The SnoaL-like domain-containing protein from Sphingomonas poses a mixed chemical problem. Across its strands, W80, I87, L107, I109, F123 and L124 offer greasy surface that a binder can bury. Set among them are the acids D82, D85 and D125 and polar residues such as Q89, T105 and T111. A binder must cover the grease without leaving the acids unanswered.

Target sequence: MTASTTEGSRAFIAEAFAKWARGEGDVFSLLADDVVWHITGNDPAVSRTHRSRQALLDAAAVPLRERLAAPLKPEVKHIWADGDDVIVQWDGTAPFPDGTQYRNTYLWILTVCGSRIVEVTAFLDIPTFKAALARPRP

The starting binder is a 75-residue minibinder that meets this site mainly with two helices. On helix 2, A29, V30 and I33 lie against the target's H78, W80 and Q89. On helix 3, I39, L43, A50, I53 and I54 cover much of the greasy surface, while R49 and K56 form salt bridges with D85 and D82.

Starting binder sequence: MSEAYKRFIAALERIAEKLPPKQRKQAEAVLKIAKDPVIGAELENDGARALRIIAKRLPGFPEELQEIIEELDAQ

Every structure and effect below is computed, judged by how a structure prediction model scores the interface; nothing here is measured.

If we introduce A55→T, should we expect the binder to improve? A55 sits on helix 3 and has no steady contact with the target. Yes, a plain improvement is expected, and T55 joins the running best. T55 makes no steady contact either. Elsewhere, the binder's I33 gains packing on W80 and D46 loses its packing on F123, but these shifts don't clearly explain the gain.

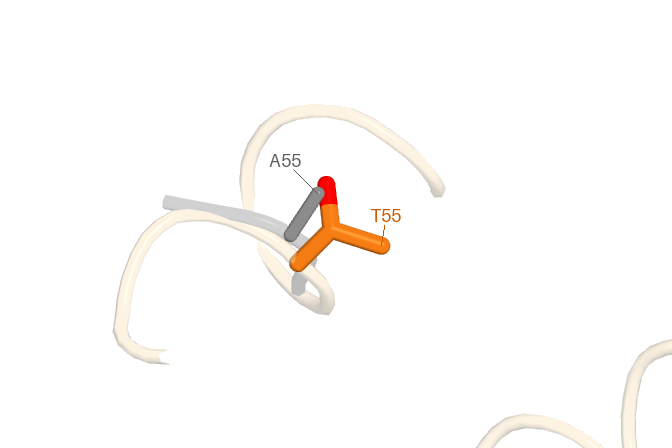
A55→T, with the old side chain in gray and the new one in orange; target residues are drawn in blue in these close-ups, but none is near enough to appear here. In every panel, a dashed line is a polar contact in that particular model; the text goes by what most predictions agree on, which may be fewer bonds.

Suppose the next candidate carries A50→N. How would it fare against the running best? A50, on helix 3, is a small residue packed on the target's I109. It is likely far worse by prediction, so A50 stays. The model no longer settles on a binding pose, leaving no new contacts to interpret. A larger, polar side chain is probably a poor match for greasy I109.

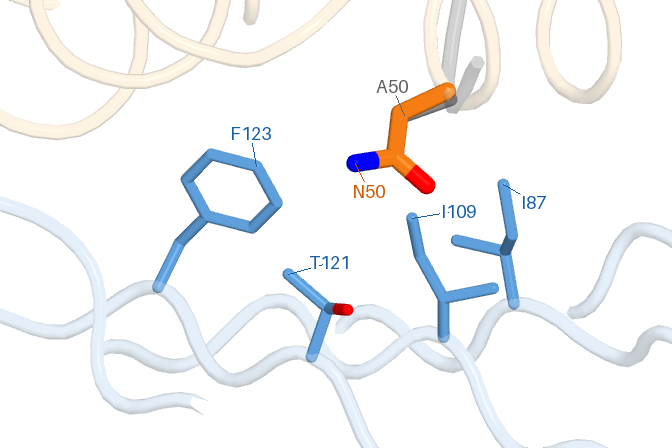
A50→N laid onto the earlier design's pose, near the target's I87, I109, T121 and F123.

True or false: D46→Y would boost the binder's affinity for the target? D46, on helix 3, makes only light contact with T40, G41 and F123. False; predicted affinity goes down, and D46 stays. Y46 does pack on T40 and G41 and hydrogen-bonds to N42. But the light touch on F123 goes, and so does the hydrogen bond from the binder's E42 to the backbone of L124. The bulky aromatic ring may cost more nearby than it earns.

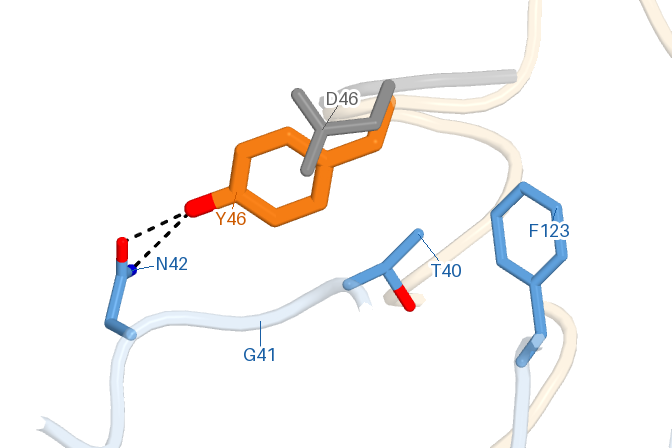
D46→Y beside the target's T40, G41, N42 and F123.

Is G47→A bad news for binding? G47 lies one position further along helix 3 and lightly touches F123. Yes, predicted binding suffers badly, and the glycine is kept. The candidate has no reliable modelled pose, so its contacts can't be compared. One possible reason is size: even one added methyl group may be too much here.

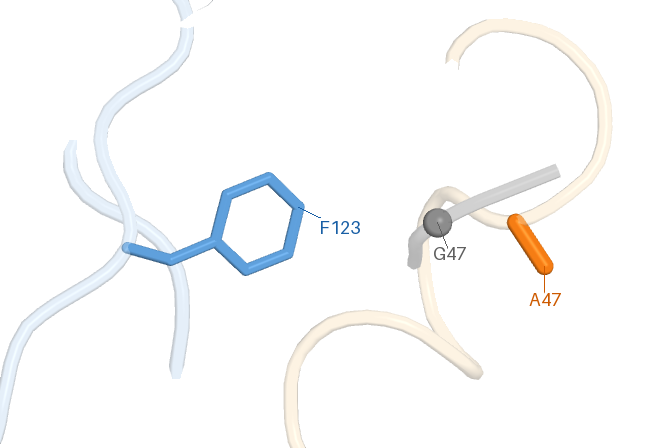
G47→A beside the target's F123.

Would I54→S be considered an affinity-maturing change? I54, near the end of helix 3, packs on both W80 and I87. No, it is predicted to erode affinity severely, so I54 remains. S54 still reaches W80 but loses I87. A small, polar side chain likely gives this greasy patch too little to bury.

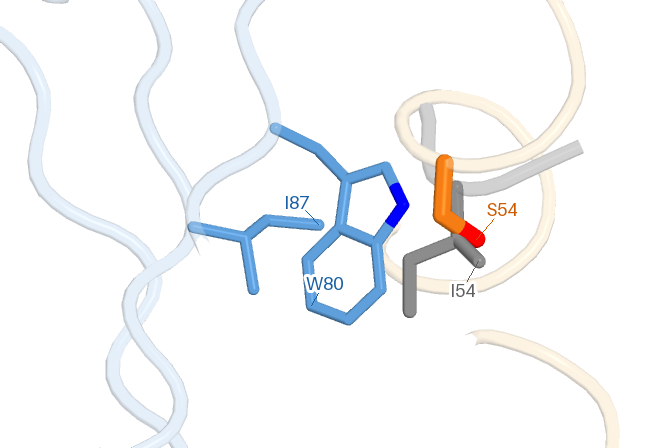
I54→S beside the target's W80 and I87.

Should we expect improvement from I33→V? On helix 2 of the running best, I33 packs on W80 and Q89. Yes, a plain improvement is expected, and V33 is carried forward. V33 keeps both contacts and adds L107, while the binder's I39 gains packing on Y106. The slightly smaller side chain perhaps fits the site better while staying nonpolar.

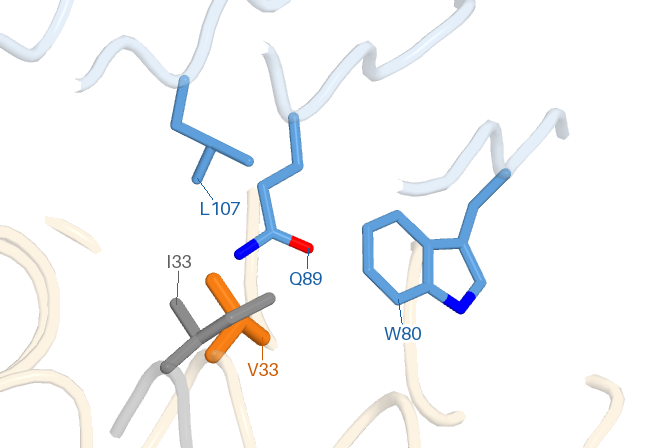
I33→V beside the target's W80, Q89 and L107.

Were the binder to carry D36→N, how would it compare with the running best? D36 sits in the loop before helix 3, just brushing T105. It is likely far worse by prediction, and D36 stays. N36 brushes T105 just as D36 did, so the direct contact explains nothing. The binder's L43 does lose its packing on L107, which may be part of the story, but the size of the drop remains largely unexplained.

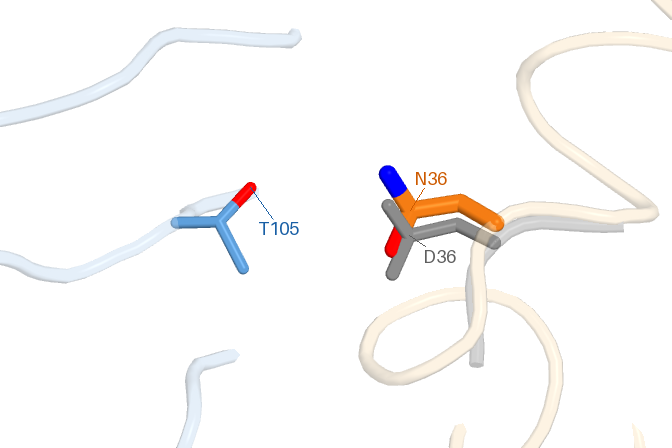
D36→N beside the target's T105.

True or false: V33→A would raise affinity? This candidate revisits helix 2, where V33 now packs on W80, Q89 and L107. False; affinity is predicted to fall, and V33 stays. A33 only grazes W80 and Q89 and misses L107. The binder's L43 also loses its packing on L107 and F123. Alanine is probably too small to fill the space.

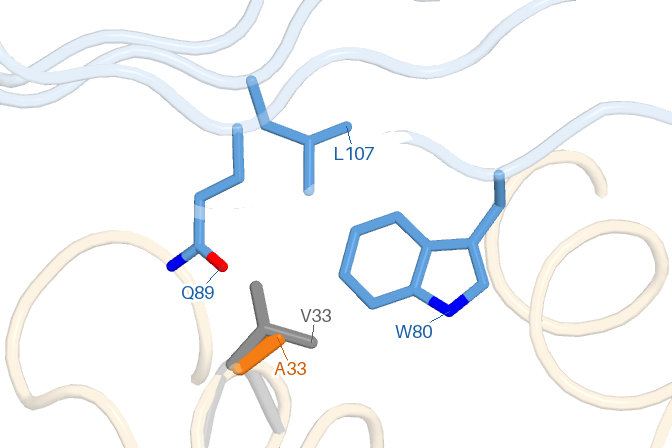
V33→A beside the target's W80, Q89 and L107.

Does K56→E spell trouble for binding? K56, near the end of helix 3, packs on D82 and forms a salt bridge with it. Yes, the predicted loss is large, and the lysine is retained. The model finds no dependable pose. The likely reason is charge: E56 would put a negative side chain where a positive one had been paired with an acid.

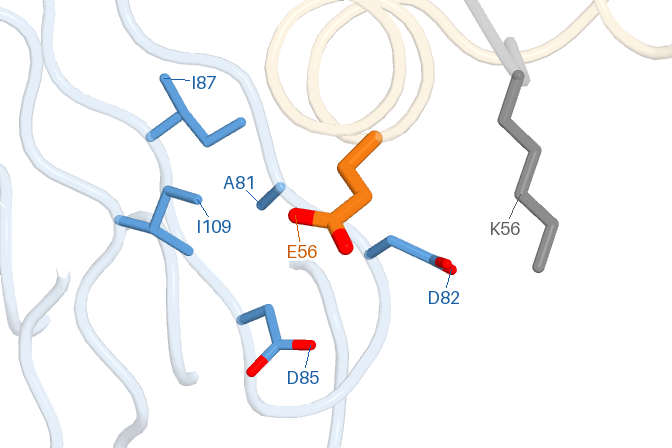
K56→E laid onto the earlier design's pose, near the target's A81, D82, D85, I87 and I109.

Would V33→Y count as affinity-maturing? V33 still has its contacts with W80, Q89 and L107. No, it is expected to erode affinity severely, so V33 stays again. The candidate's pose is too uncertain for its contacts to be read. Tyrosine is much larger than valine, and this part of the interface may not have room for it.

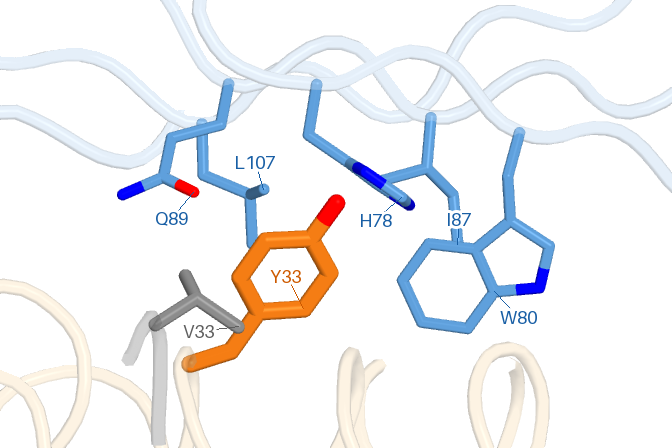
V33→Y near the target's H78, W80, I87, Q89 and L107.

If R49→K is introduced, should the binder get better? R49, mid-helix 3, forms a salt bridge with D85, packs on I109 and hydrogen-bonds to T111. No, a plain decline is expected, and R49 stays. K49 keeps the salt bridge and the packing but loses the hydrogen bond to T111. That suggests positive charge alone does not replace everything arginine does here.

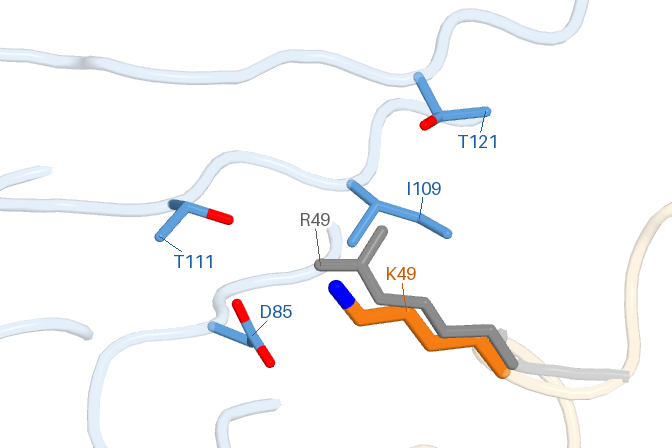
R49→K beside the target's D85, I109, T111 and T121.

How would a binder with I54→M fare against the running best? I54 packs on W80 and I87. It is likely better by prediction, a plain gain, and M54 is carried forward. M54 keeps W80 but gives up I87. Elsewhere in the binder, I39 trades Y106 for L124, while D46 packs on T40 and hydrogen-bonds to the backbone of G41. A flexible, nonpolar side chain seems to suit the area around W80, though the shifts elsewhere may contribute.

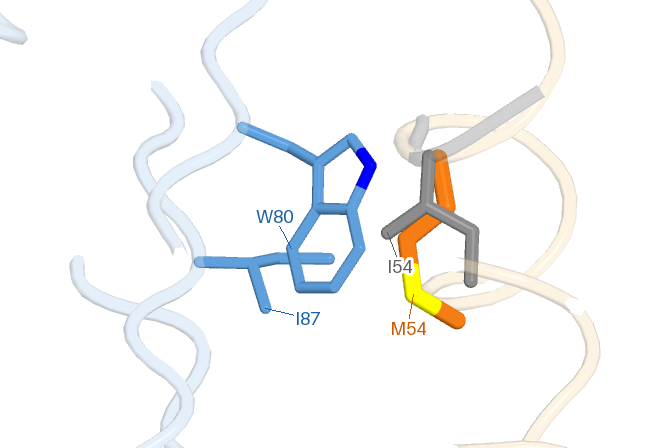
I54→M beside the target's W80 and I87.

True or false: L43→A would boost affinity? L43, on helix 3, packs on L107 and F123. False; affinity is predicted to drop sharply, and L43 stays. A43 only skims F123. The binder's V33 also loses Q89, D46 its hydrogen bond to G41, and R49 its packing on I109. Cutting back a large greasy side chain probably leaves too little buried surface here.

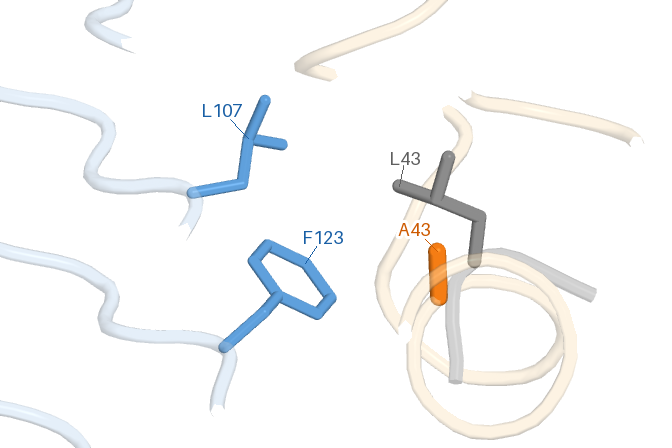
L43→A beside the target's L107 and F123.

Is M54→T harmful to binding? The running best has M54 packed on W80. Yes, binding is predicted to suffer plainly, so M54 remains. T54 still packs on W80, so the list of contacts does not separate the two. Threonine is shorter and more polar, which likely makes it a weaker partner for the large aromatic residue.

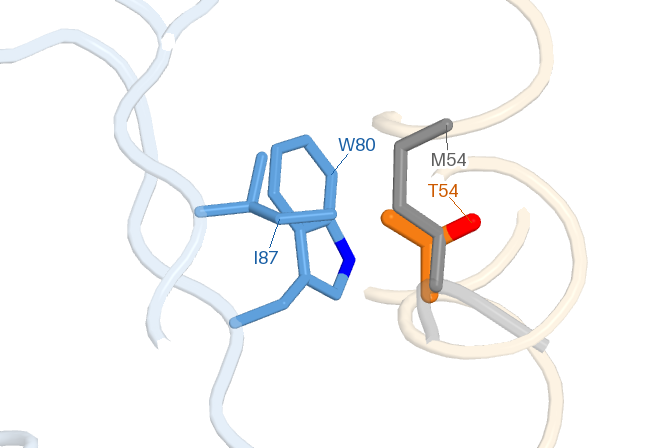
M54→T beside the target's W80 and I87.

Would K56→Y mature the binder's affinity? K56 packs on D82 and holds a salt bridge to it. No, it is predicted to erode affinity, a plain loss, and K56 is kept. Y56 still packs on D82 and gains a hydrogen bond to the backbone of A81. That apparently does not make up for losing a positive charge beside an acid.

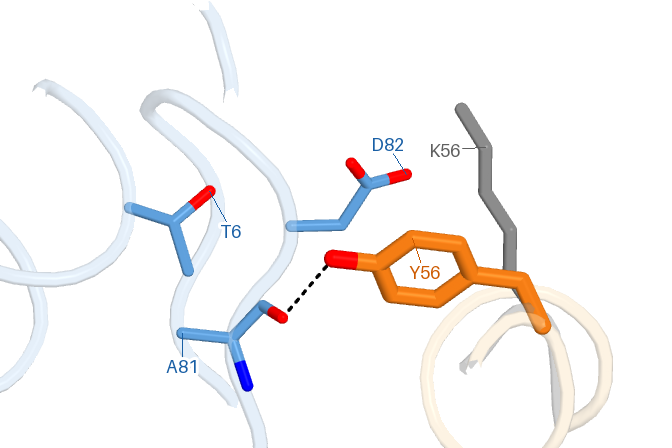
K56→Y beside the target's T6, A81 and D82.

Should we expect I53→S to help? I53, on helix 3, packs on D85 and I87. No, a large decline is expected, and I53 stays. S53 barely reaches D82 and I87, while the binder's D46 loses T40 and R49 loses I109. A small polar side chain likely cannot replace the greasy cover that isoleucine gives I87.

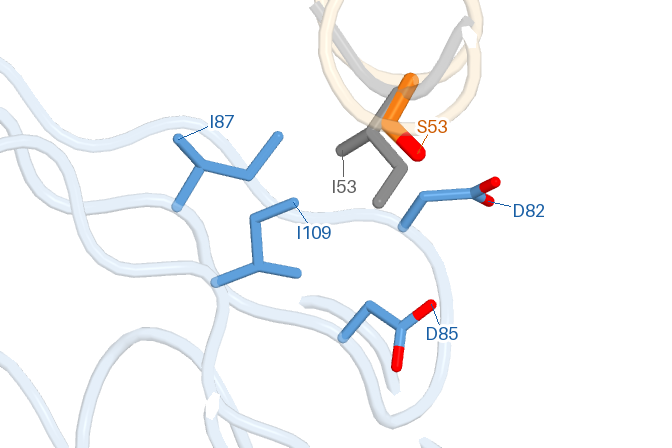
I53→S beside the target's D82, D85, I87 and I109.

How would K56→L compare with the running best? K56 again starts with its packing and salt bridge on D82. It is likely worse by prediction, a plain loss, and K56 stays. L56 still packs on D82 but cannot form the salt bridge, so the missing charge is the likely reason.

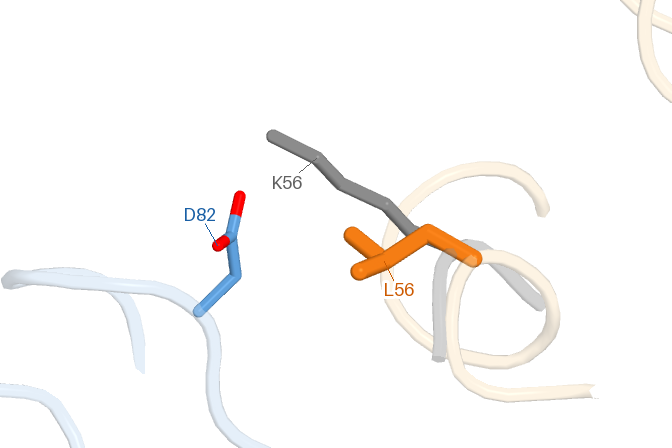
K56→L beside the target's D82.

The overall best is therefore the starting binder with A55→T, I33→V and I54→M, predicted to be far better than the start.

Final binder sequence: MSEAYKRFIAALERIAEKLPPKQRKQAEAVLKVAKDPVIGAELENDGARALRIMTKRLPGFPEELQEIIEELDAQ

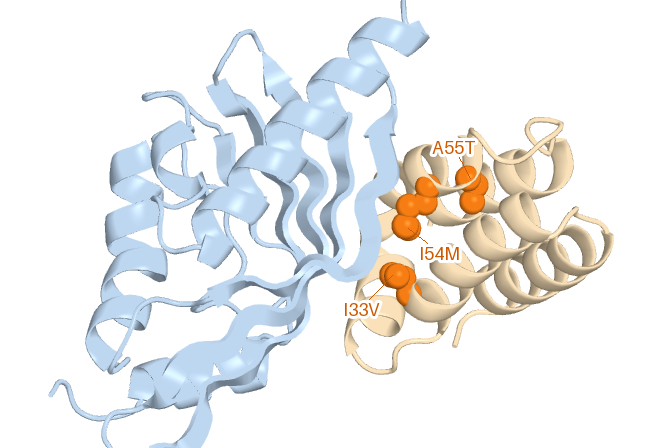
The whole final complex, with the target in pale blue, the binder in pale orange and the side chains that differ from the start as orange spheres.

For this target, the predictions favor a greasy core edged with well-placed positive charge. In the binder, L43 and I53 should stay large and nonpolar to cover L107, F123 and I87. Position 33 favors valine: isoleucine scores lower, alanine looks too small and tyrosine too large. Position 54, facing W80, favors methionine over isoleucine or threonine, and serine also fails in place of isoleucine. Position 50 favors a small, nonpolar residue against I109.

For the acids, K56 is favored opposite D82, where glutamate, tyrosine and leucine all fare worse. R49 is favored near D85 and T111, where lysine falls short despite its charge. The predictions also favor leaving D36, D46 and G47 alone, although the contacts explain D36 poorly. T55 helps without a steady contact of its own, so its benefit is best treated as an observation, not a rule. Above all, avoid polar replacements in the greasy core, negative charge beside D82, and extra bulk where the helices sit close to the target.